Refining a minibinder against a Mycoplasma yeatsii surface protein

The starting design is a 75-residue minibinder that lays two helices and their connecting loop against a BspA family leucine-rich repeat surface protein from Mycoplasma yeatsii. All structures and binding outcomes here are computer predictions, not measurements.

Target sequence: MGDKFDTSQVTTIERMFRGAESFNQNINTQEKQKADGSKYTAWDVSKVRDVSAMFQNARAFNQDISKWNVTINDTELFKNFNSGANAEFKDQKLPEKIRNSLRTNS

Starting binder: SLKMRYKRILKKLSKEAQAIYAKHGDTNEEIHNLFFEFFTIWAKVVDYLEDNDLKKAKKYLKKAAKVLRKMIAAQ

A model of the two together, with the target as the first chain:
Amino acid sequence: MGDKFDTSQVTTIERMFRGAESFNQNINTQEKQKADGSKYTAWDVSKVRDVSAMFQNARAFNQDISKWNVTINDTELFKNFNSGANAEFKDQKLPEKIRNSLRTNS
Amino acid sequence: SLKMRYKRILKKLSKEAQAIYAKHGDTNEEIHNLFFEFFTIWAKVVDYLEDNDLKKAKKYLKKAAKVLRKMIAAQ
Repeated sequence: MGDKFDTSQVTTIERMFRGAESFNQNINTQEKQKADGSKYTAWDVSKVRDVSAMFQNARAFNQDISKWNVTINDTELFKNFNSGANAEFKDQKLPEKIRNSLRTNS
Repeated sequence: SLKMRYKRILKKLSKEAQAIYAKHGDTNEEIHNLFFEFFTIWAKVVDYLEDNDLKKAKKYLKKAAKVLRKMIAAQ
């Protein structure tokens, strides 16, 4: 069952957590270890092409996802990424490309 | 209403999926991948509910429940 869905090849996750009022799990990119000792990269988003509105109105979400390697250059494809989300889900918790695009002072 | 019932079911399924992920997601790649799949389906249910397409919302809600059952079995 574990080989049916390879998240490292996922290219579309736009709106994935939009309006998720109770979602608040650590989904930052990190190396994790399987039960058999082999390793995998959790939440590898480097091949994702669209993250627009992904956390729009995600009022509970307040995790650090700054290690997400977002490679998207078209700002329309990350617009509204965190609009209306938890007030603390901002700045240094955001992927660098999105944080730099927002040009925050915090 | 039927829309609000589906929203409550979706919220309950989401909380269950999150609990399994919090416990096993760091060491169990199958559970990690199922969690990801669950939330791609979750997004479709939310979209159909907002569009008032309750037939498709129900269809995808059932798909989300099936993925959750796979997560439960993989523990």

On the binder's first helix, Q18 and Y21 meet the target's loop around F23 to Q25, and Y21 hydrogen-bonds to target W43. On the second helix, F35, F36 and F39 cover a hydrophobic patch that includes target M16, F17, F23 and W43. Further along, binder W42 lies against target F17, R18 and A20, while binder D47 and E50 pair with the target's arginines. Each step mutates the binder and is compared with the running best, initially this design.

The first step is K15→N, in the first helix. On this prediction, it would make binding no different. The lysine only grazes target S22, whereas the shorter asparagine hydrogen-bonds to it. A bond to a surface serine may gain little over the bonds both groups can make with water. The starting design stays.

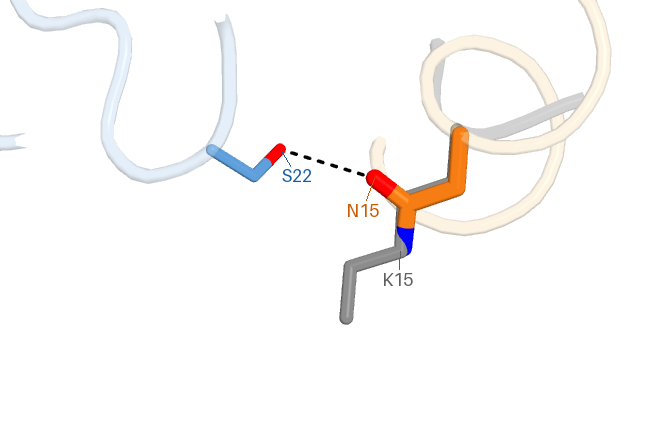
K15→N beside target S22, with the old side chain in gray, the new one in orange and target residues in blue. Only one of the repeated predictions is pictured each time, with dashes for its possible hydrogen bonds; a bond that most other predictions lack is treated as absent in the text.

Introduced together into the second helix, H32→N and W42→Y are a neutral change for predicted binding. Position 32 trades target A42 and W43 for Y40, and the tyrosine only brushes target M16 and A20. The original contacts seem dispensable, although a gain and a loss could be cancelling. Neither mutation is kept.

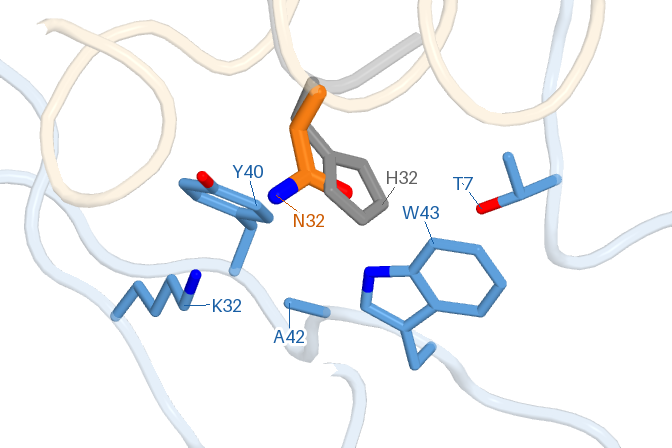
H32→N near target K32, Y40, A42 and W43.

If Y21→F and F39→L are made, binding is likely to be poorer. The variant cannot be placed reliably on the target, so its contacts are unknown. Chemically, it gives up the hydroxyl suited to bonding with target W43 and the ring that covers target M16, F17 and F23. Either loss could matter, and the pair is dropped.

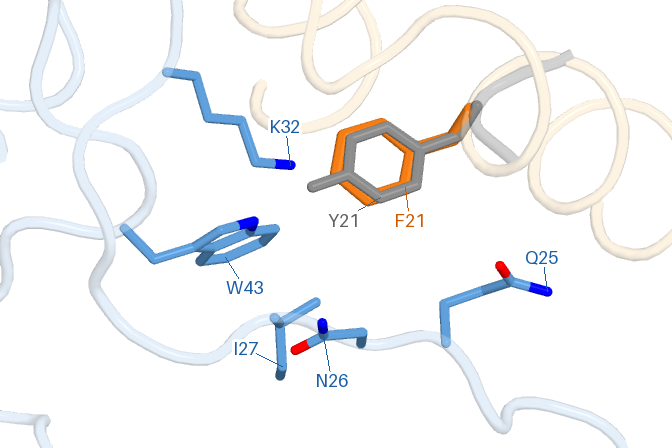
Y21→F, with the variant laid onto the earlier design's pose, near target Q25, N26 and W43.

Next comes W42→H alone, and predicted affinity improves greatly over the running best. Tryptophan spreads across target F17, R18 and A20, while histidine rests only on A20. The contacts do not explain the gain, though a compact, polar ring may sit more easily beside this loop. H42 is carried forward.

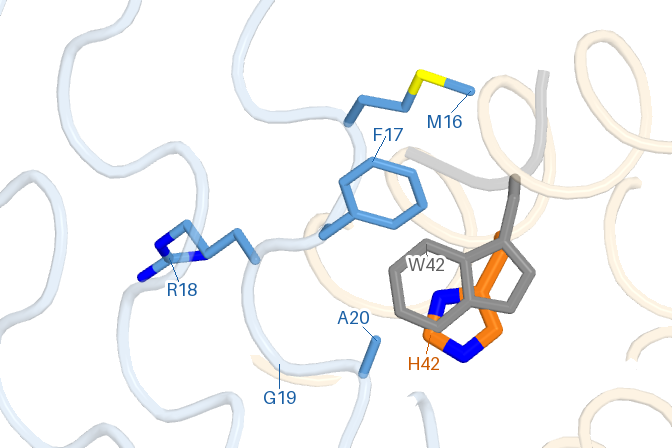
W42→H beside the target loop from M16 to A20.

On the next prediction, H42→R would make binding weaker. Arginine keeps the contact with target A20 and hydrogen-bonds to the backbone of target M16 and R18. At the other end of the interface, however, binder Q18 loses its bonds to the backbone of target S22 and N24. A local gain may be paid for elsewhere, and histidine stays.

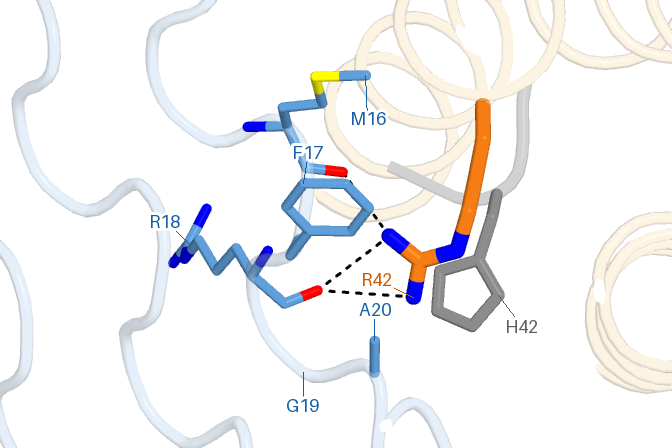
H42→R near target M16, R18 and A20.

Introduced into the first helix, K11→R and Y21→L are a large predicted setback. R11 leaves target S22 for a salt bridge with target E21, but leucine holds neither of the tyrosine's partners, target Q25 and W43. The binder shifts, and its Q18 also lets go of target Q25. Losing the tyrosine is a plausible cause, though it is not tested alone. Both are discarded.

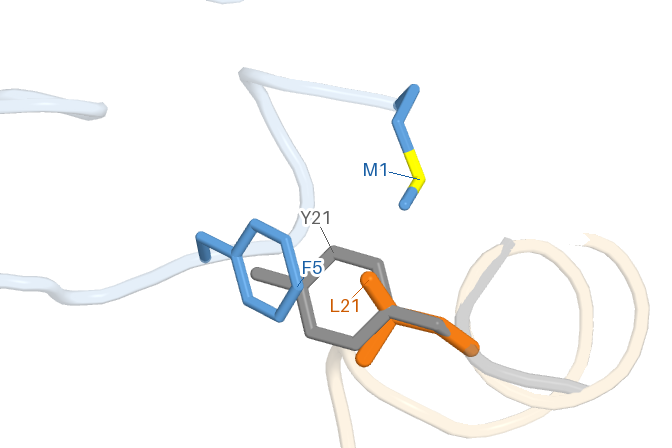
Y21→L, with the old binder laid onto the new pose, near target M1 and F5.

If N33→Q and F35→L are made in the second helix, binding is likely to be comparable. Glutamine still touches target F5 but loses the asparagine's bond to its backbone and the contact with target K4. Leucine keeps target W43 and gives up F23, suggesting that position 35 need not be aromatic. The running best is unchanged.

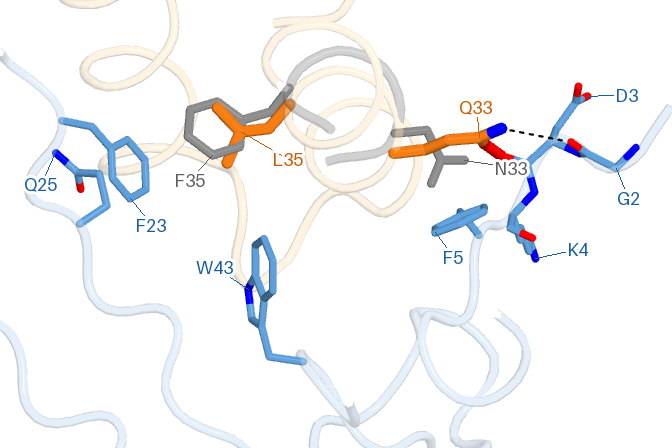
N33→Q and F35→L near target K4, F5, F23 and W43.

With N33→S and F35→L, predicted affinity improves over the running best. Leucine again lies against target W43, and serine touches target K4 without bonding to F5. This variant differs from the previous one only at position 33, so serine is preferred to glutamine there, perhaps because a small side chain fits more easily beside the target's N-terminal stretch. Both mutations are kept.

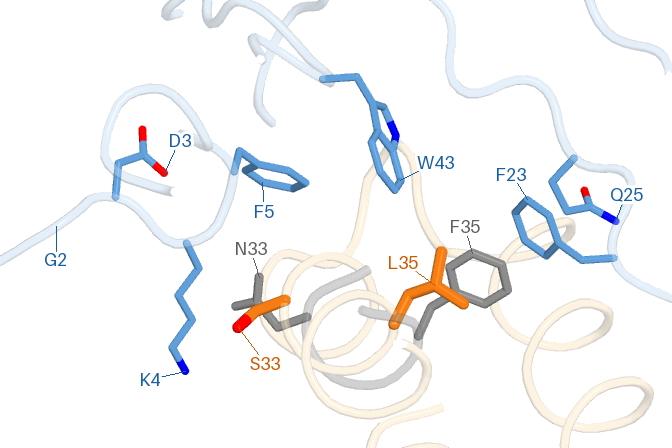
F35→L and N33→S near target K4, F5, F23 and W43.

On this prediction, F39→R with A43→V would make binding much weaker. No trustworthy placement emerges. Both original residues touch target M16, so the pair would bring a charge onto a hydrophobic patch and a branched side chain where alanine fits. Either could be responsible, and neither is retained.

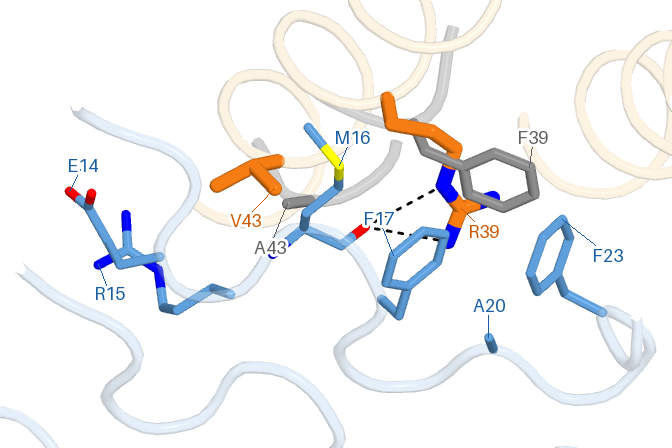
F39→R and A43→V near target R15, M16, F17 and F23.

Introduced alone into the first helix, Q18→G is a setback for predicted binding. Glutamine lies against target F23 and Q25 and hydrogen-bonds to Q25 and the backbone of S22 and N24. Glycine manages only a backbone bond to target Q25, and it also tends to destabilize helices. The position appears to need a side chain that can reach this loop, so Q18 remains.

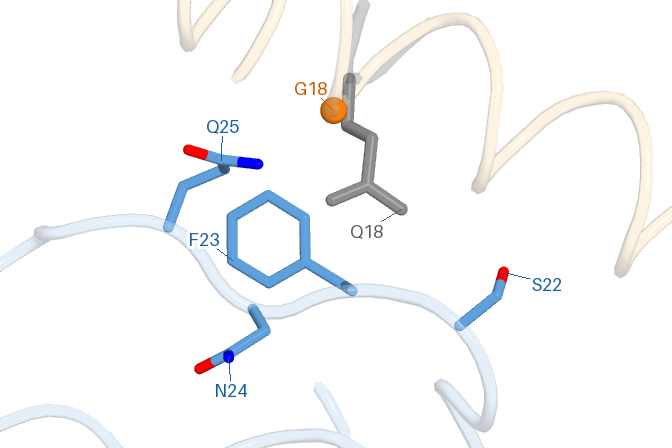
Q18→G beside target S22, F23, N24 and Q25.

If G25→D in the connecting loop and E50→H in the second helix are made, binding is likely to be far poorer. The glycine's light touch on target F5 and Y40 disappears, as does the glutamate's salt bridge with target R18, and neither replacement finds a lasting partner. Glycine may also allow a turn that aspartate strains. The causes cannot be separated, and the pair is set aside.

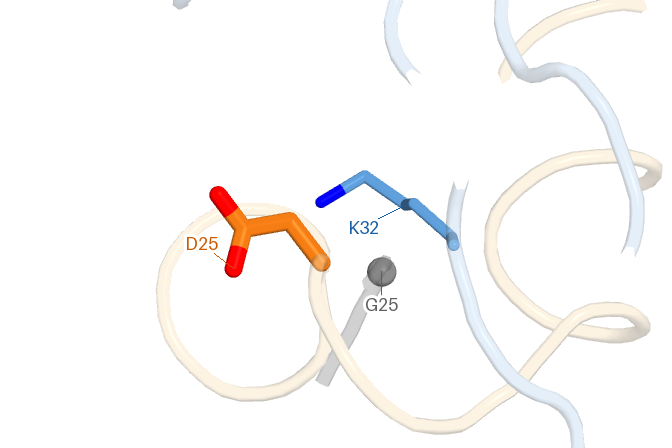
G25→D, with the old binder laid onto the new pose, near target K32.

For E30→T, F39→L and E50→Y, all in the second helix, predicted affinity is greatly diminished. The variant's position on the target is uncertain. Binder E30 has no regular partner to lose, but F39 covers the hydrophobic patch and E50 pairs with target R18. Each replacement of F39 has come with an unreliable placement, which points to that ring without isolating it. Nothing is carried forward.

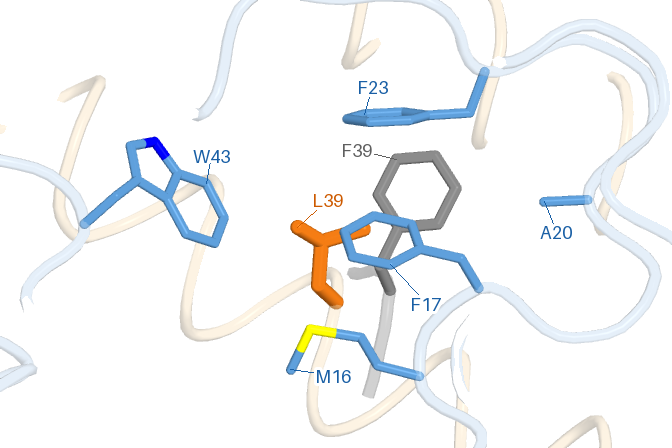
F39→L near target M16, F17, F23 and W43.

On this prediction, E29→K with A43→L would make binding much weaker. Lysine removes a like-charge pairing with target D3, but leaves target F5 for G2. Leucine touches target R15, where alanine touched M16. Meanwhile binder L35 loses target W43 and binder F39 loses target M16, so the extra bulk may be prying the helix off the patch. Both are rejected.

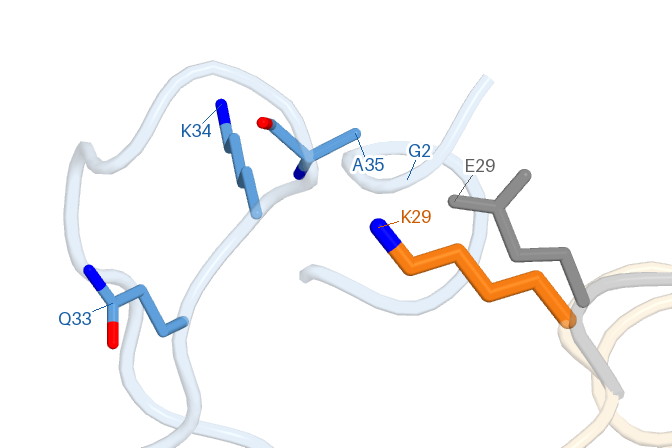
E29→K, with the old binder laid onto the new pose, near target G2, K34 and A35.

Introduced alone, L35→N is a large setback for predicted binding. Asparagine gains a hydrogen bond to target Q25 but abandons W43, and binder Q18 loses its own bond to target Q25. Phenylalanine and leucine both serve here, and asparagine is close to leucine in size, so hydrophobic character is probably what counts. Leucine stays.

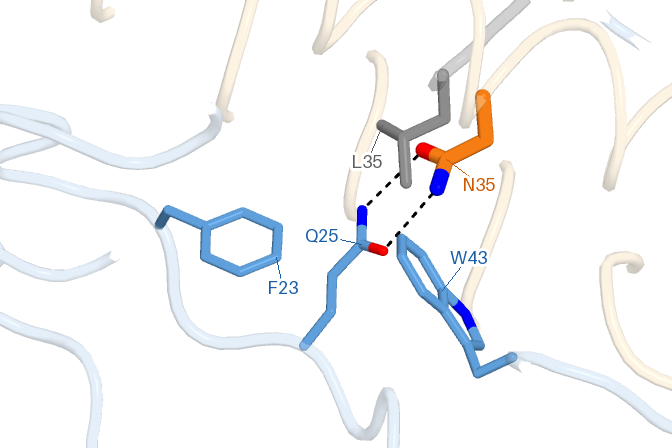
L35→N near target F23, Q25 and W43.

If Y21→F and E29→F are made, binding is likely to be far poorer. F29 touches target K34 and Y40 as well as the glutamate's partner F5. F21 still rests on target Q25 but cannot hydrogen-bond to W43, and binder L35 loses that tryptophan too. As with the other replacements of Y21, the missing hydroxyl is a reasonable suspect, though it never changes alone. The pair is dropped.

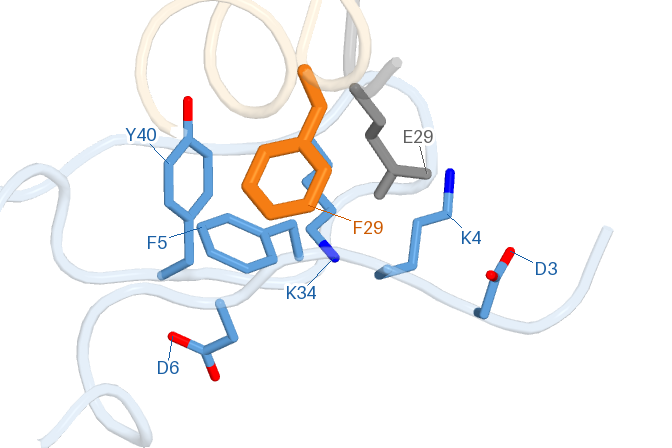
E29→F near target D3, F5, K34 and Y40.

With S14→V, K15→N and H32→Q, predicted affinity improves over the running best. Valine gives up the serine's bond to target S22 and lightly touches S22 and F23, while asparagine goes from touching S22 to bonding with it. Glutamine leaves target F5 to lie against target K32 and Y40, hydrogen-bonding to the latter. K15→N was neutral in the starting design, so the gain may come from its companions or from the combination. All three are kept.

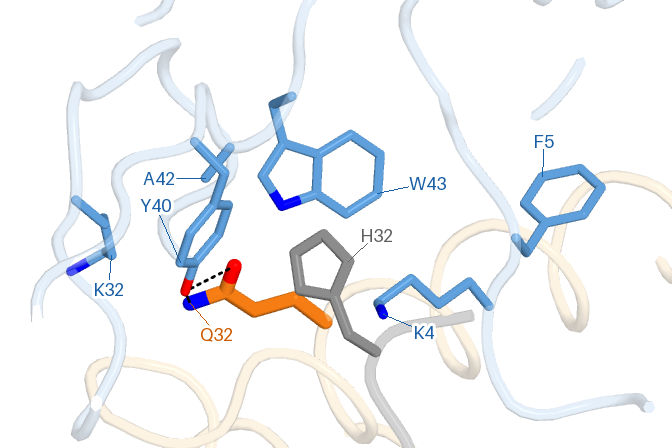
H32→Q near target F5, K32, Y40 and W43.

On this prediction, Q18→D, F36→H and A43→E would together make binding weaker. Aspartate keeps most of the glutamine's contacts, missing the bond to target S22, and glutamate leaves target M16 for salt bridges with target R15 and R18. Histidine touches only target M16, where phenylalanine also reached F5, T7, V10, I13 and W43. The new salt bridges apparently do not repay the combined cost, and the running best stands.

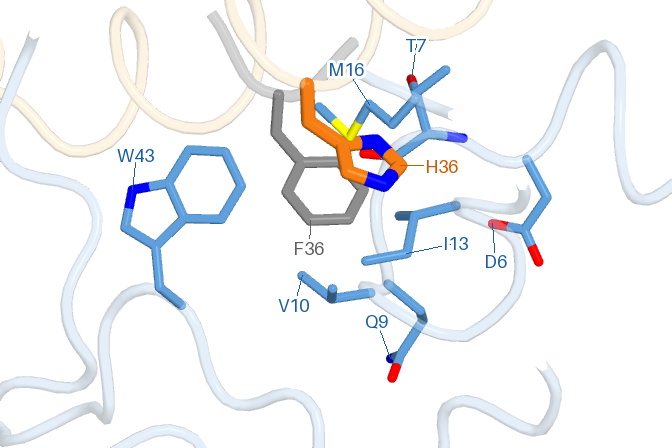
F36→H near target T7, V10, I13, M16 and W43.

Introduced together, Q18→N and F36→S are a neutral change for predicted binding. Asparagine makes the same contacts as aspartate did, and serine touches only target F5. The contacts do not explain why so much hydrophobic coverage can be spared, but the result cautions against blaming the previous setback simply on losing F36. Neither mutation is adopted.

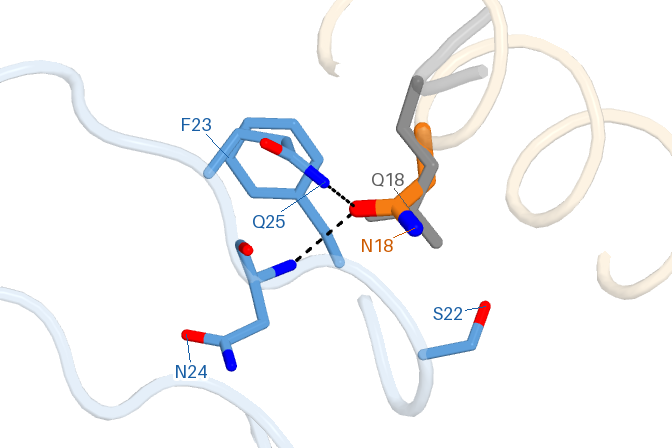
Q18→N beside target S22, F23, N24 and Q25.

If E37→D and E50→M are made in the second helix, binding is likely to be better. Position 37 loses a faint contact with target F5. Methionine replaces the salt bridge to target R18 by lying against that arginine, whose long side chain offers nonpolar surface. The bridge is therefore dispensable in this setting, though neither mutation can take sole credit. Both are kept.

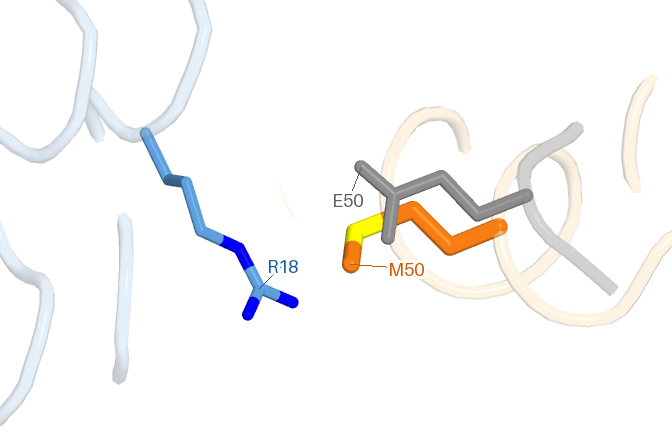
E50→M beside target R18.

That variant is the overall best, with a confidently modelled interface and far better predicted binding than the start. It carries S14→V, K15→N, H32→Q, N33→S, F35→L, E37→D, W42→H and E50→M.

Final binder: SLKMRYKRILKKLVNEAQAIYAKHGDTNEEIQSLLFDFFTIHAKVVDYLMDNDLKKAKKYLKKAAKVLRKMIAAQ

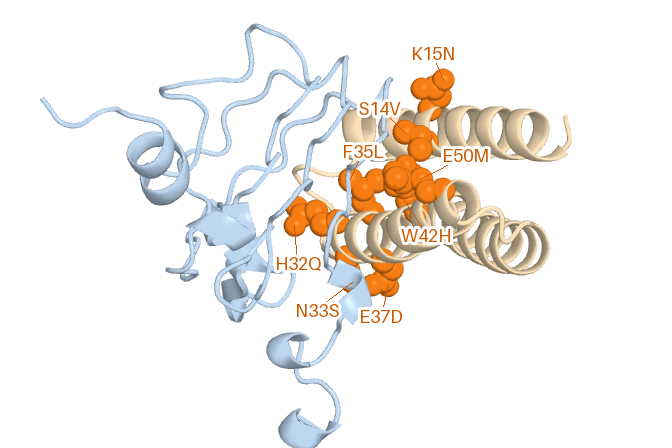
The whole final complex, with the target in pale blue, the binder in pale orange and side chains that differ from the start as orange spheres.

For this target, the predictions favor hydrophobic cover over its M16, F17, F23 and W43, supplied by leucine at binder position 35 and phenylalanine at 39. Binder F36 adds to that cover but appears replaceable. Beside the patch, they favor an amide at binder position 18 to bond with the target's S22 to Q25 loop, and tyrosine at 21 to reach target W43. Histidine is preferred to tryptophan or arginine at binder position 42, and in the final model it bonds to the backbone of target M16. Serine is preferred to glutamine at binder position 33.

At the edges, the favored design sets binder V14 and N15 against target F23 and S22, and binder Q32 against target Y40. Binder D47 pairs with target R15 and R18, with M50 alongside. The clearest things to avoid in the binder are a polar residue like asparagine at 35 and glycine at 18. Replacing Y21, G25, E29 or F39, or enlarging A43, also fares badly, though only ever in combination with other mutations. A new hydrogen bond or salt bridge is not enough for a predicted gain, especially when established contacts give way elsewhere.